Q: The target is a NIPSNAP domain-containing protein, with this sequence: MIYELRIYTTIPGRMPNLLSRFENHTLKIWEKHGIKQVGFWNTLVGPDANDLTYMLAWESLADREKKWNAFFSDPEWVEARANSEKDGPINAKVSSSFLTPTKFSAIQ

The starting minibinder is: GSIGREDLKSEEDLRGLLSWIKDEAEERAMFGEPPLTEDDVYDIFVRQVGLPESFDFRERFPDDSPFFDEMFSEDFSRRYHH

In silico complex, binder last:
């Protein structure tokens, strides 16, 4: 498995909008496309209180390309994103990196 | 168990990595972050993935040359700030 660590930094005050979009739309659309989430974390204590940290699992980079592109072009997603941002953008920054587990990781 | 960097050298995985690079470039433009440079992309393929120093991503992905030209231009960020 290859893992993708993603961090969304919201515009202050927009975290509820981000979480609502994930809970009500994004996760269901990901299930349709076979995109597997590992987990989602708010920052409890740290330098970036407006961050949502989450991790996805991919079989490969080719698997990511296929599934992510299908998700991102899905009309259901396009509509959900547009509706959620009609009063302005939700995020101020997005970061992404790919990770592989070490031999001793509980998640492989 | 885990996929090593050598496993990221297949045609399909390199294409997937390029897809992620395109996403990253667009996200940086959207959020006003410093743009990816040619050196950044070279570093990803050669230093991080471990392809030979002779690797040329423009030669390997010739159909993507127009995107690379646009991605490295000062005008790329303007797609998202109109």
């Amino acid at each position: 498995m290859i893992y993708e660590l993603r961090i969304y930094t919201t515009i202050p005050g927009r975290m509820p909008n981000l979480l609502s979009r994930f809970e009500n739309h994004t996760l269901k659309i990901w299930e349709k496309h076979g995109i597997k989430q590992v987990g989602f974390w708010n920052t409890l204590v740290g330098p970036d209180a407006n961050d949502l940290t989450y991790m996805l699992a991919w079989e490969s980079l080719a698997d990511r390309e296929k599934k992510w592109n299908a998700f991102f072009s899905d009309p259901e997603w396009v509509e959900a994103r547009a509706n959620s941002e009609k009063d302005g953008p939700i995020n101020a920054k997005v970061s992404s990196s790919f990770l592989t587990p070490t031999k001793f990781s509980a998640i492989q | 168990g885990s996929i090593g960097r050598e496993d990221l050298k297949s045609e399909e995985d390199l294409r997937g990595l390029l897809s992620w690079i395109k996403d990253e470039a667009e996200e940086r433009a959207m959020f006003g972050e410093p743009p990816l440079t040619e050196d950044d992309v070279y570093d990803i393929f050669v230093r991080q993935v471990g392809l030979p120093e002779s690797f040329d991503f423009r030669e390997r992905f010739p159909d993507d040359s127009p995107f690379f030209d646009e991605m490295f231009s000062e005008d790329f960020s303007r797609r998202y700030h109109h």

A: All structures and binding effects here are computed, and would take experiments to confirm.

Q: What does L8R do in the first trial?

A: Predicted binding is far weaker. Leu8, in the binder's first helix, rests against target Leu61, and with arginine there is no reliable bound pose. A charged side chain probably suits this hydrophobic contact poorly.

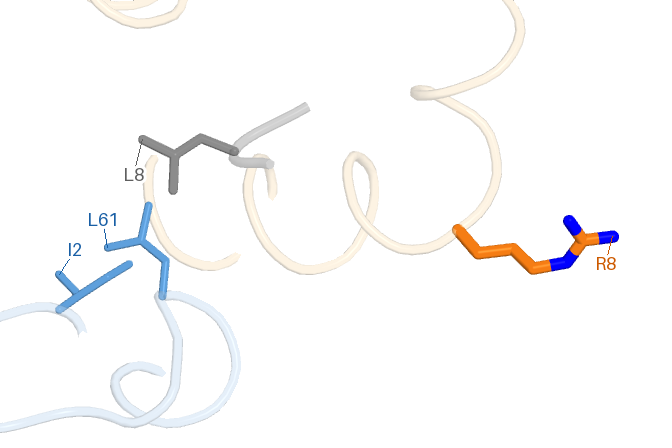
L8R overlaid on the earlier pose, with the old side chain gray, the new one orange, and target Ile2 and Leu61 blue. In every panel, a dashed line is a polar contact in that particular model; a bond that most other predictions lack is treated as absent in the text.

Q: What about W20F, in the binder's second helix?

A: It is far inferior by the score. Trp20 lies against target Arg64, Ser96 and Phe98 and hydrogen-bonds to Ser96, whereas the variant cannot be placed with confidence. Phenylalanine is aromatic but smaller and lacks the indole NH, so size, hydrogen bonding or both may matter.

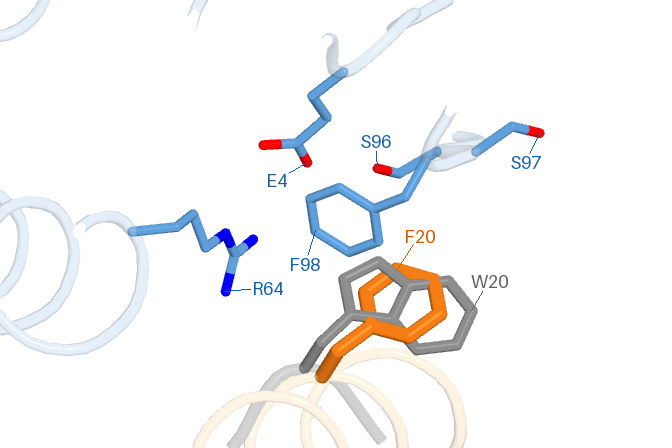
W20F beside target Arg64, Ser96 and Phe98.

Q: And D13F together with W20L?

A: Predicted binding is much weaker, with no convincing complex. Binder Asp13, also in the second helix, only grazes target Ser60, Leu61 and Ala62. Losing Trp20 could be explanation enough, though the two mutations are not separated.

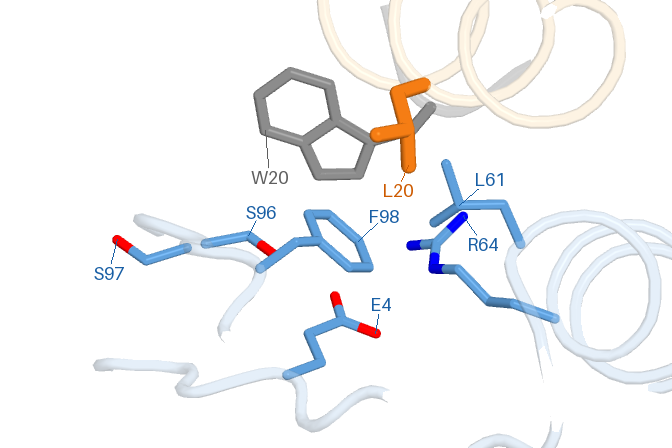
W20L with target Leu61, Arg64, Ser96 and Phe98.

Q: How do E12G and G16P fare?

A: The pair is far inferior by the score. Binder Glu12 brushes target Ala62, and Gly16 sits close to target Leu61, Ala62 and Glu65. The variant has no dependable pose, perhaps because a new glycine and a proline destabilize the second helix.

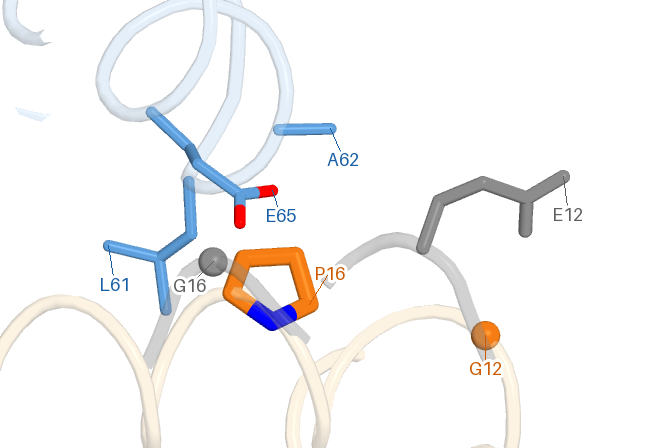
G16P and E12G near target Leu61, Ala62 and Glu65.

Q: What happens with E12I alone?

A: Predicted binding is far weaker, and the binder's placement becomes uncertain. Glu12's slight contact with target Ala62 does not explain so large an effect.

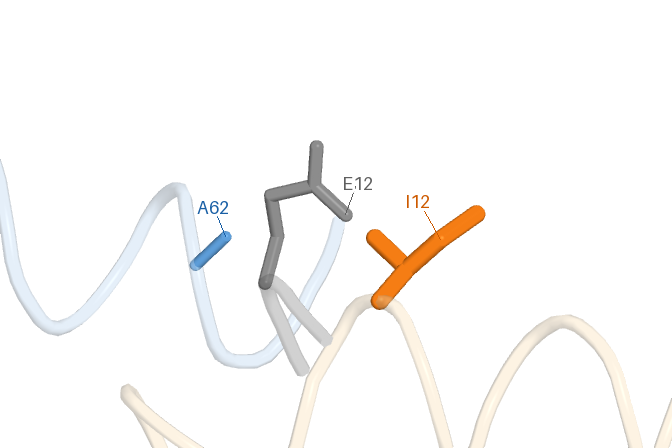
E12I overlaid on the earlier pose, beside target Ala62.

Q: What comes of D23Y with E27H?

A: By the score, this is greatly inferior. In the second helix, Asp23 forms a salt bridge with target Arg64, while Glu27 forms one with target Arg6 and leans on Val94. No clear pose remains, plausibly because both arginines lose their acidic partners.

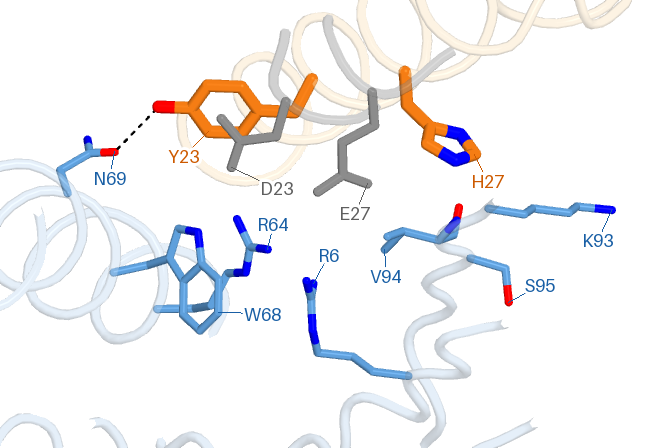
D23Y and E27H among target Arg6, Arg64, Trp68 and Val94.

Q: And D13M with D23I?

A: Predicted binding is much weaker, without a trustworthy pose. Hydrophobic side chains replace both the lightly engaged Asp13 and Asp23, the partner of target Arg64. The lost salt bridge is a likely contributor, but it is not isolated.

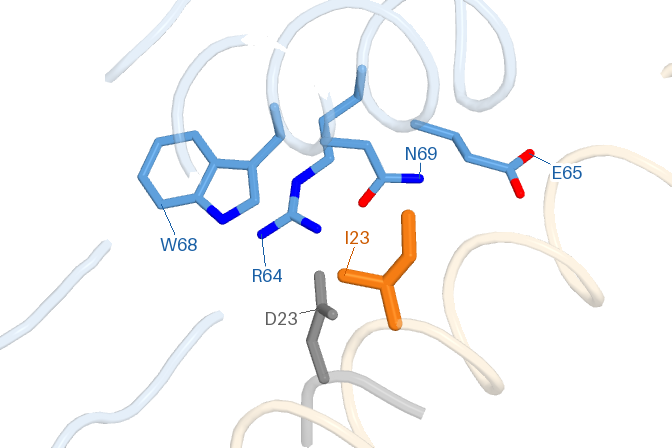
D23I near target Arg64, Glu65, Trp68 and Asn69.

Q: How does W20S compare?

A: It is inferior by the score, so the starting design remains the running best. Ser20 still meets target Phe98 but loses tryptophan's contacts with Arg64 and Ser96, including the hydrogen bond. It presumably fills too little space, though the contacts do not explain why it fares less badly than phenylalanine.

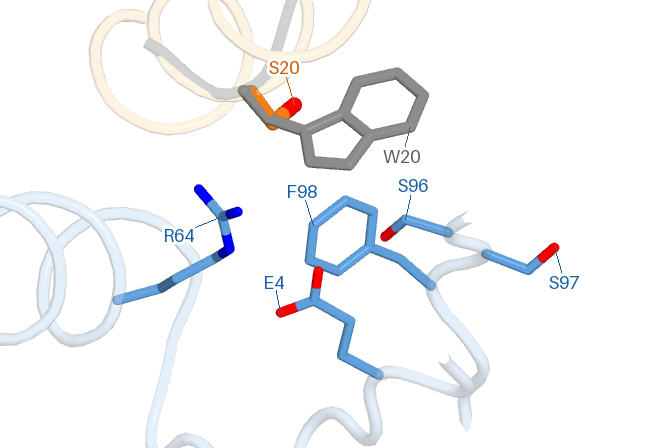
W20S facing target Arg64, Ser96 and Phe98.

Q: What does D13E do?

A: Predicted binding is stronger, and this becomes the running best. Where Asp13 hardly reaches the target, Glu13 nestles against target Ser60 and Leu61, hydrogen-bonding to Ser60 and the backbone of Leu61 and Ala62. The extra methylene seems to bring the carboxylate to the start of a target helix, where exposed backbone NH groups welcome a negative charge.

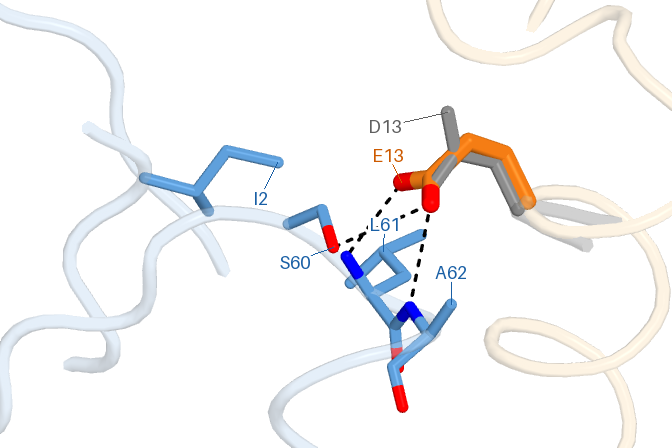
D13E beside target Ser60, Leu61 and Ala62.

Q: With Glu13 carried forward, what about I3E?

A: The variant is far inferior by the score. Ile3, in the binder's opening loop, skims target Met1, Ile2, Glu59, Ser60 and Thr100. Glu3 makes no lasting contact, and binder Glu27 also loses its packing against target Val94. Lost hydrophobic contact or repulsion from target Glu59 may be responsible.

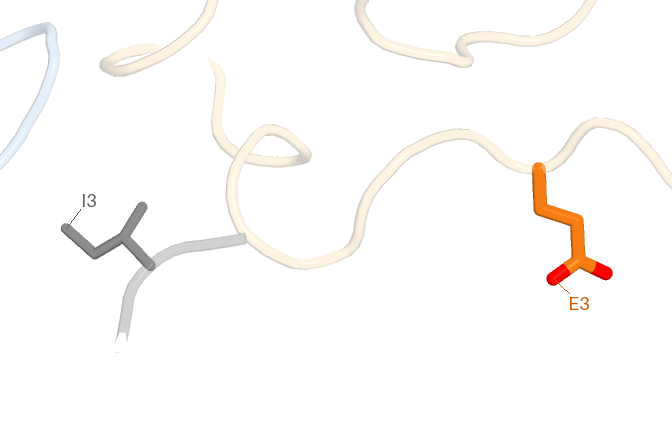
I3E, with the earlier binder overlaid on the new pose.

Q: And R15K combined with W20E?

A: Predicted binding is far weaker, with no reliable placement. Binder Arg15, in the second helix, only grazes target Glu65, and lysine keeps its charge. Putting an acid where Trp20 meets target Phe98 looks the likelier cause.

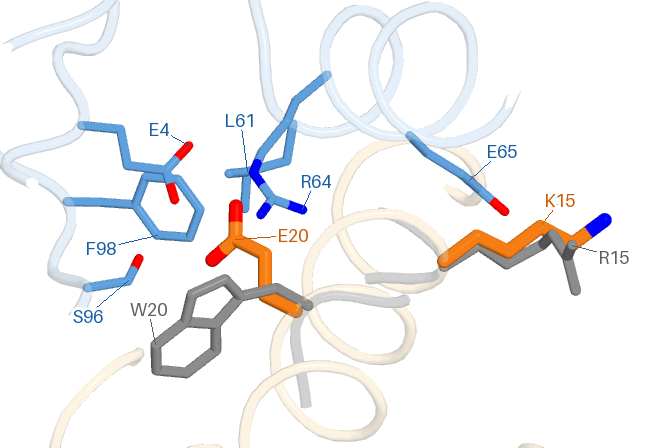
W20E and R15K overlaid on the earlier pose, near target Arg64, Glu65, Ser96 and Phe98.

Q: How does the trial of L17F and D23P turn out?

A: It is greatly inferior by the score and yields no convincing pose. Binder Leu17 sits against target Leu61, and Asp23 pairs with target Arg64. Proline removes that charge and may kink the second helix, while phenylalanine could crowd the leucine contact.

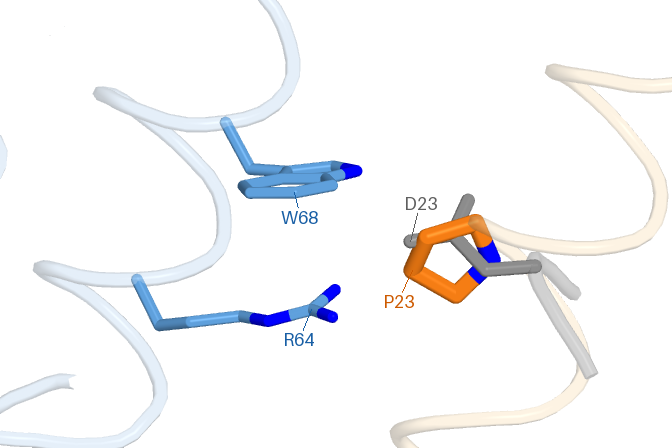
D23P near target Arg64 and Trp68.

Q: What about S19R with W20S?

A: Predicted binding is much weaker. Binder Ser19 rests on target Glu65, next to the Trp20 site, and the variant's pose is uncertain. W20S already hurts the starting design; arginine may add crowding despite its charge complementing Glu65.

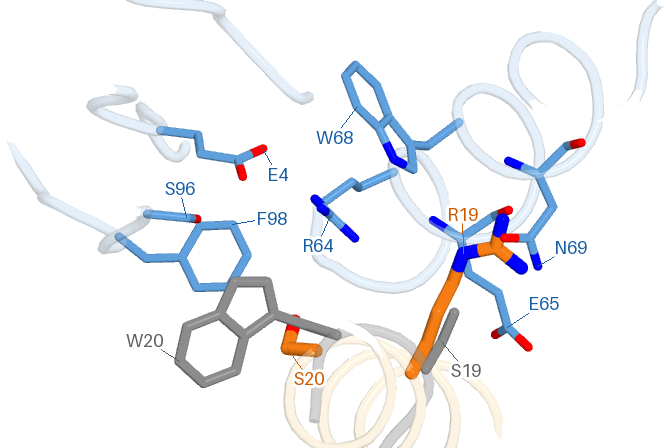
W20S and S19R overlaid on the earlier pose, with target Arg64, Glu65, Ser96 and Phe98.

Q: What is the effect of G1S and E24Q?

A: The pair is superior by the score, and both join the running best. At the binder's tip, Gly1 brushes target Met1, while Ser1 has no steady partner. In the second helix, Gln24 just reaches target Ser96, where Glu24 has no stable contact. Such faint changes do not clearly explain the gain.

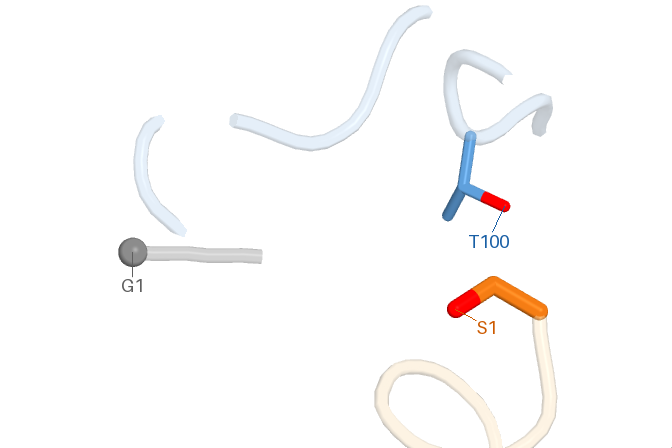
G1S near target Thr100, with the earlier binder overlaid on the new pose.

Q: And E13D with M71A?

A: Predicted binding is weaker. Of Glu13's contacts, Asp13 keeps only the hydrogen bond to the backbone of target Ala62, and binder Glu33 loses its packing against target Lys93. Position 71, in the fourth helix, has no steady target contact either way. This fits the earlier sign that glutamate's reach matters.

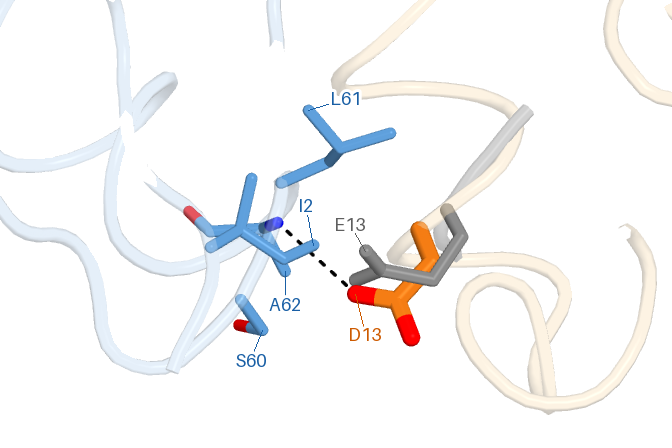
E13D beside target Ser60, Leu61 and Ala62.

Q: How do S1D and Q24D do?

A: They are inferior by the score. Asp1 gains a backbone-to-backbone hydrogen bond with target Met1, while Asp24 loses glutamine's light touch on target Ser96. An acid at position 24 may be unfavorable, but both trials there also change position 1.

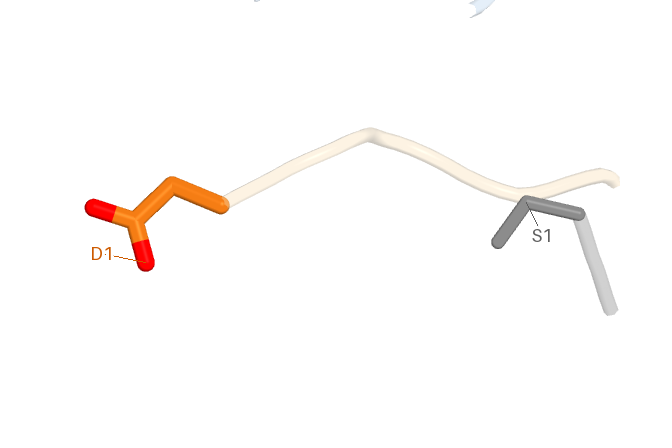
S1D, with the earlier binder overlaid on the new pose.

Q: What follows from E13N with E33L?

A: Predicted binding is far weaker. Asn13 keeps the hydrogen bonds to the target backbone and the packing against Leu61, but loses Ser60. In a binder loop, Glu33 lies against target Lys93, which Leu33 scarcely reaches. Both mutations remove a negative charge from a seemingly favorable spot, and either could contribute.

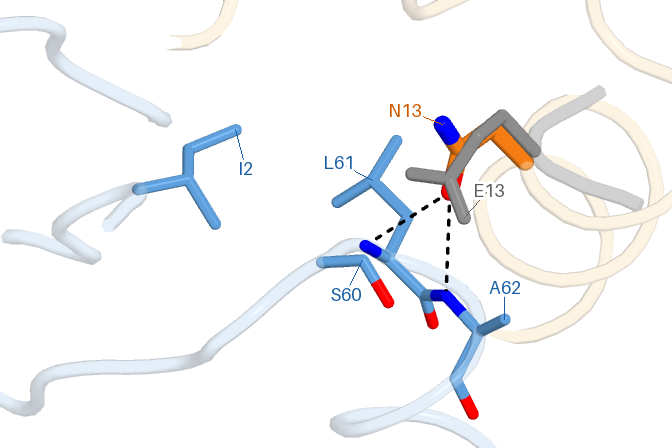
E13N with target Ser60, Leu61 and Ala62.

Q: And E12D with F31T?

A: Predicted binding is stronger, and both mutations are kept. Asp12, like Glu12, only grazes target Ala62. Late in the second helix, Phe31 spreads over target Asn91, Ala92, Lys93 and Val94, whereas Thr31 meets just Ala92. Binder Glu33, however, gains a hydrogen bond to the backbone of target Val94. The smaller threonine may let the loop approach, though neither mutation is tested alone.

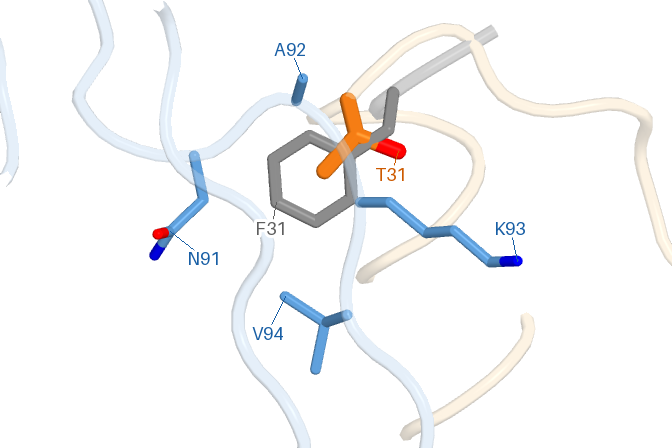
F31T beside target Asn91, Ala92, Lys93 and Val94.

Q: Which design is best overall?

A: The one carrying G1S, E12D, D13E, E24Q and F31T, whose predicted binding is far stronger than the starting design's and whose interface is confidently modelled. Its sequence is: SSIGREDLKSEDELRGLLSWIKDQAEERAMTGEPPLTEDDVYDIFVRQVGLPESFDFRERFPDDSPFFDEMFSEDFSRRYHH

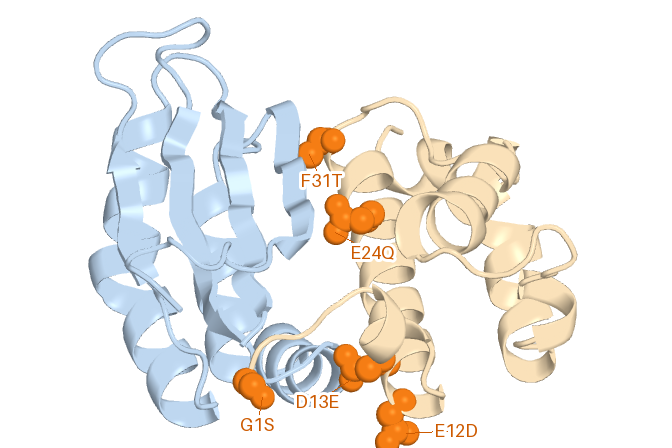
The final complex, with the target pale blue, the binder pale orange, and side chains that differ from the start as orange spheres.

Q: What does this target want from a binder?

A: The predictions favor a helix with tryptophan at position 20, covering target Arg64, Ser96 and Phe98, and glutamate at 13, long enough to reach target Ser60 and the backbone of Leu61 and Ala62. They also favor hydrophobic side chains nearby: binder Leu8 and Leu17 against target Leu61, and Ile3 against target Ile2 and Ser60.

Acids supply much of the rest. Binder Asp23 pairs with target Arg64, and Glu33 engages target Lys93 and the backbone of Val94. Binder Glu27 rests on that valine too, though its initial salt bridge is not seen in the final model. That model also places binder Ser1 at target Met1, Ser19 at target Glu65, Met30 at target Arg81 and the small Thr31 at target Ala92.

The predictions argue against replacing Trp20, shortening Glu13, or putting arginine at 8, glutamate at 3 or isoleucine at 12. Prolines in the second helix and loss of the acids at 23, 27 and 33 also look unfavorable, although that evidence comes only from paired mutations.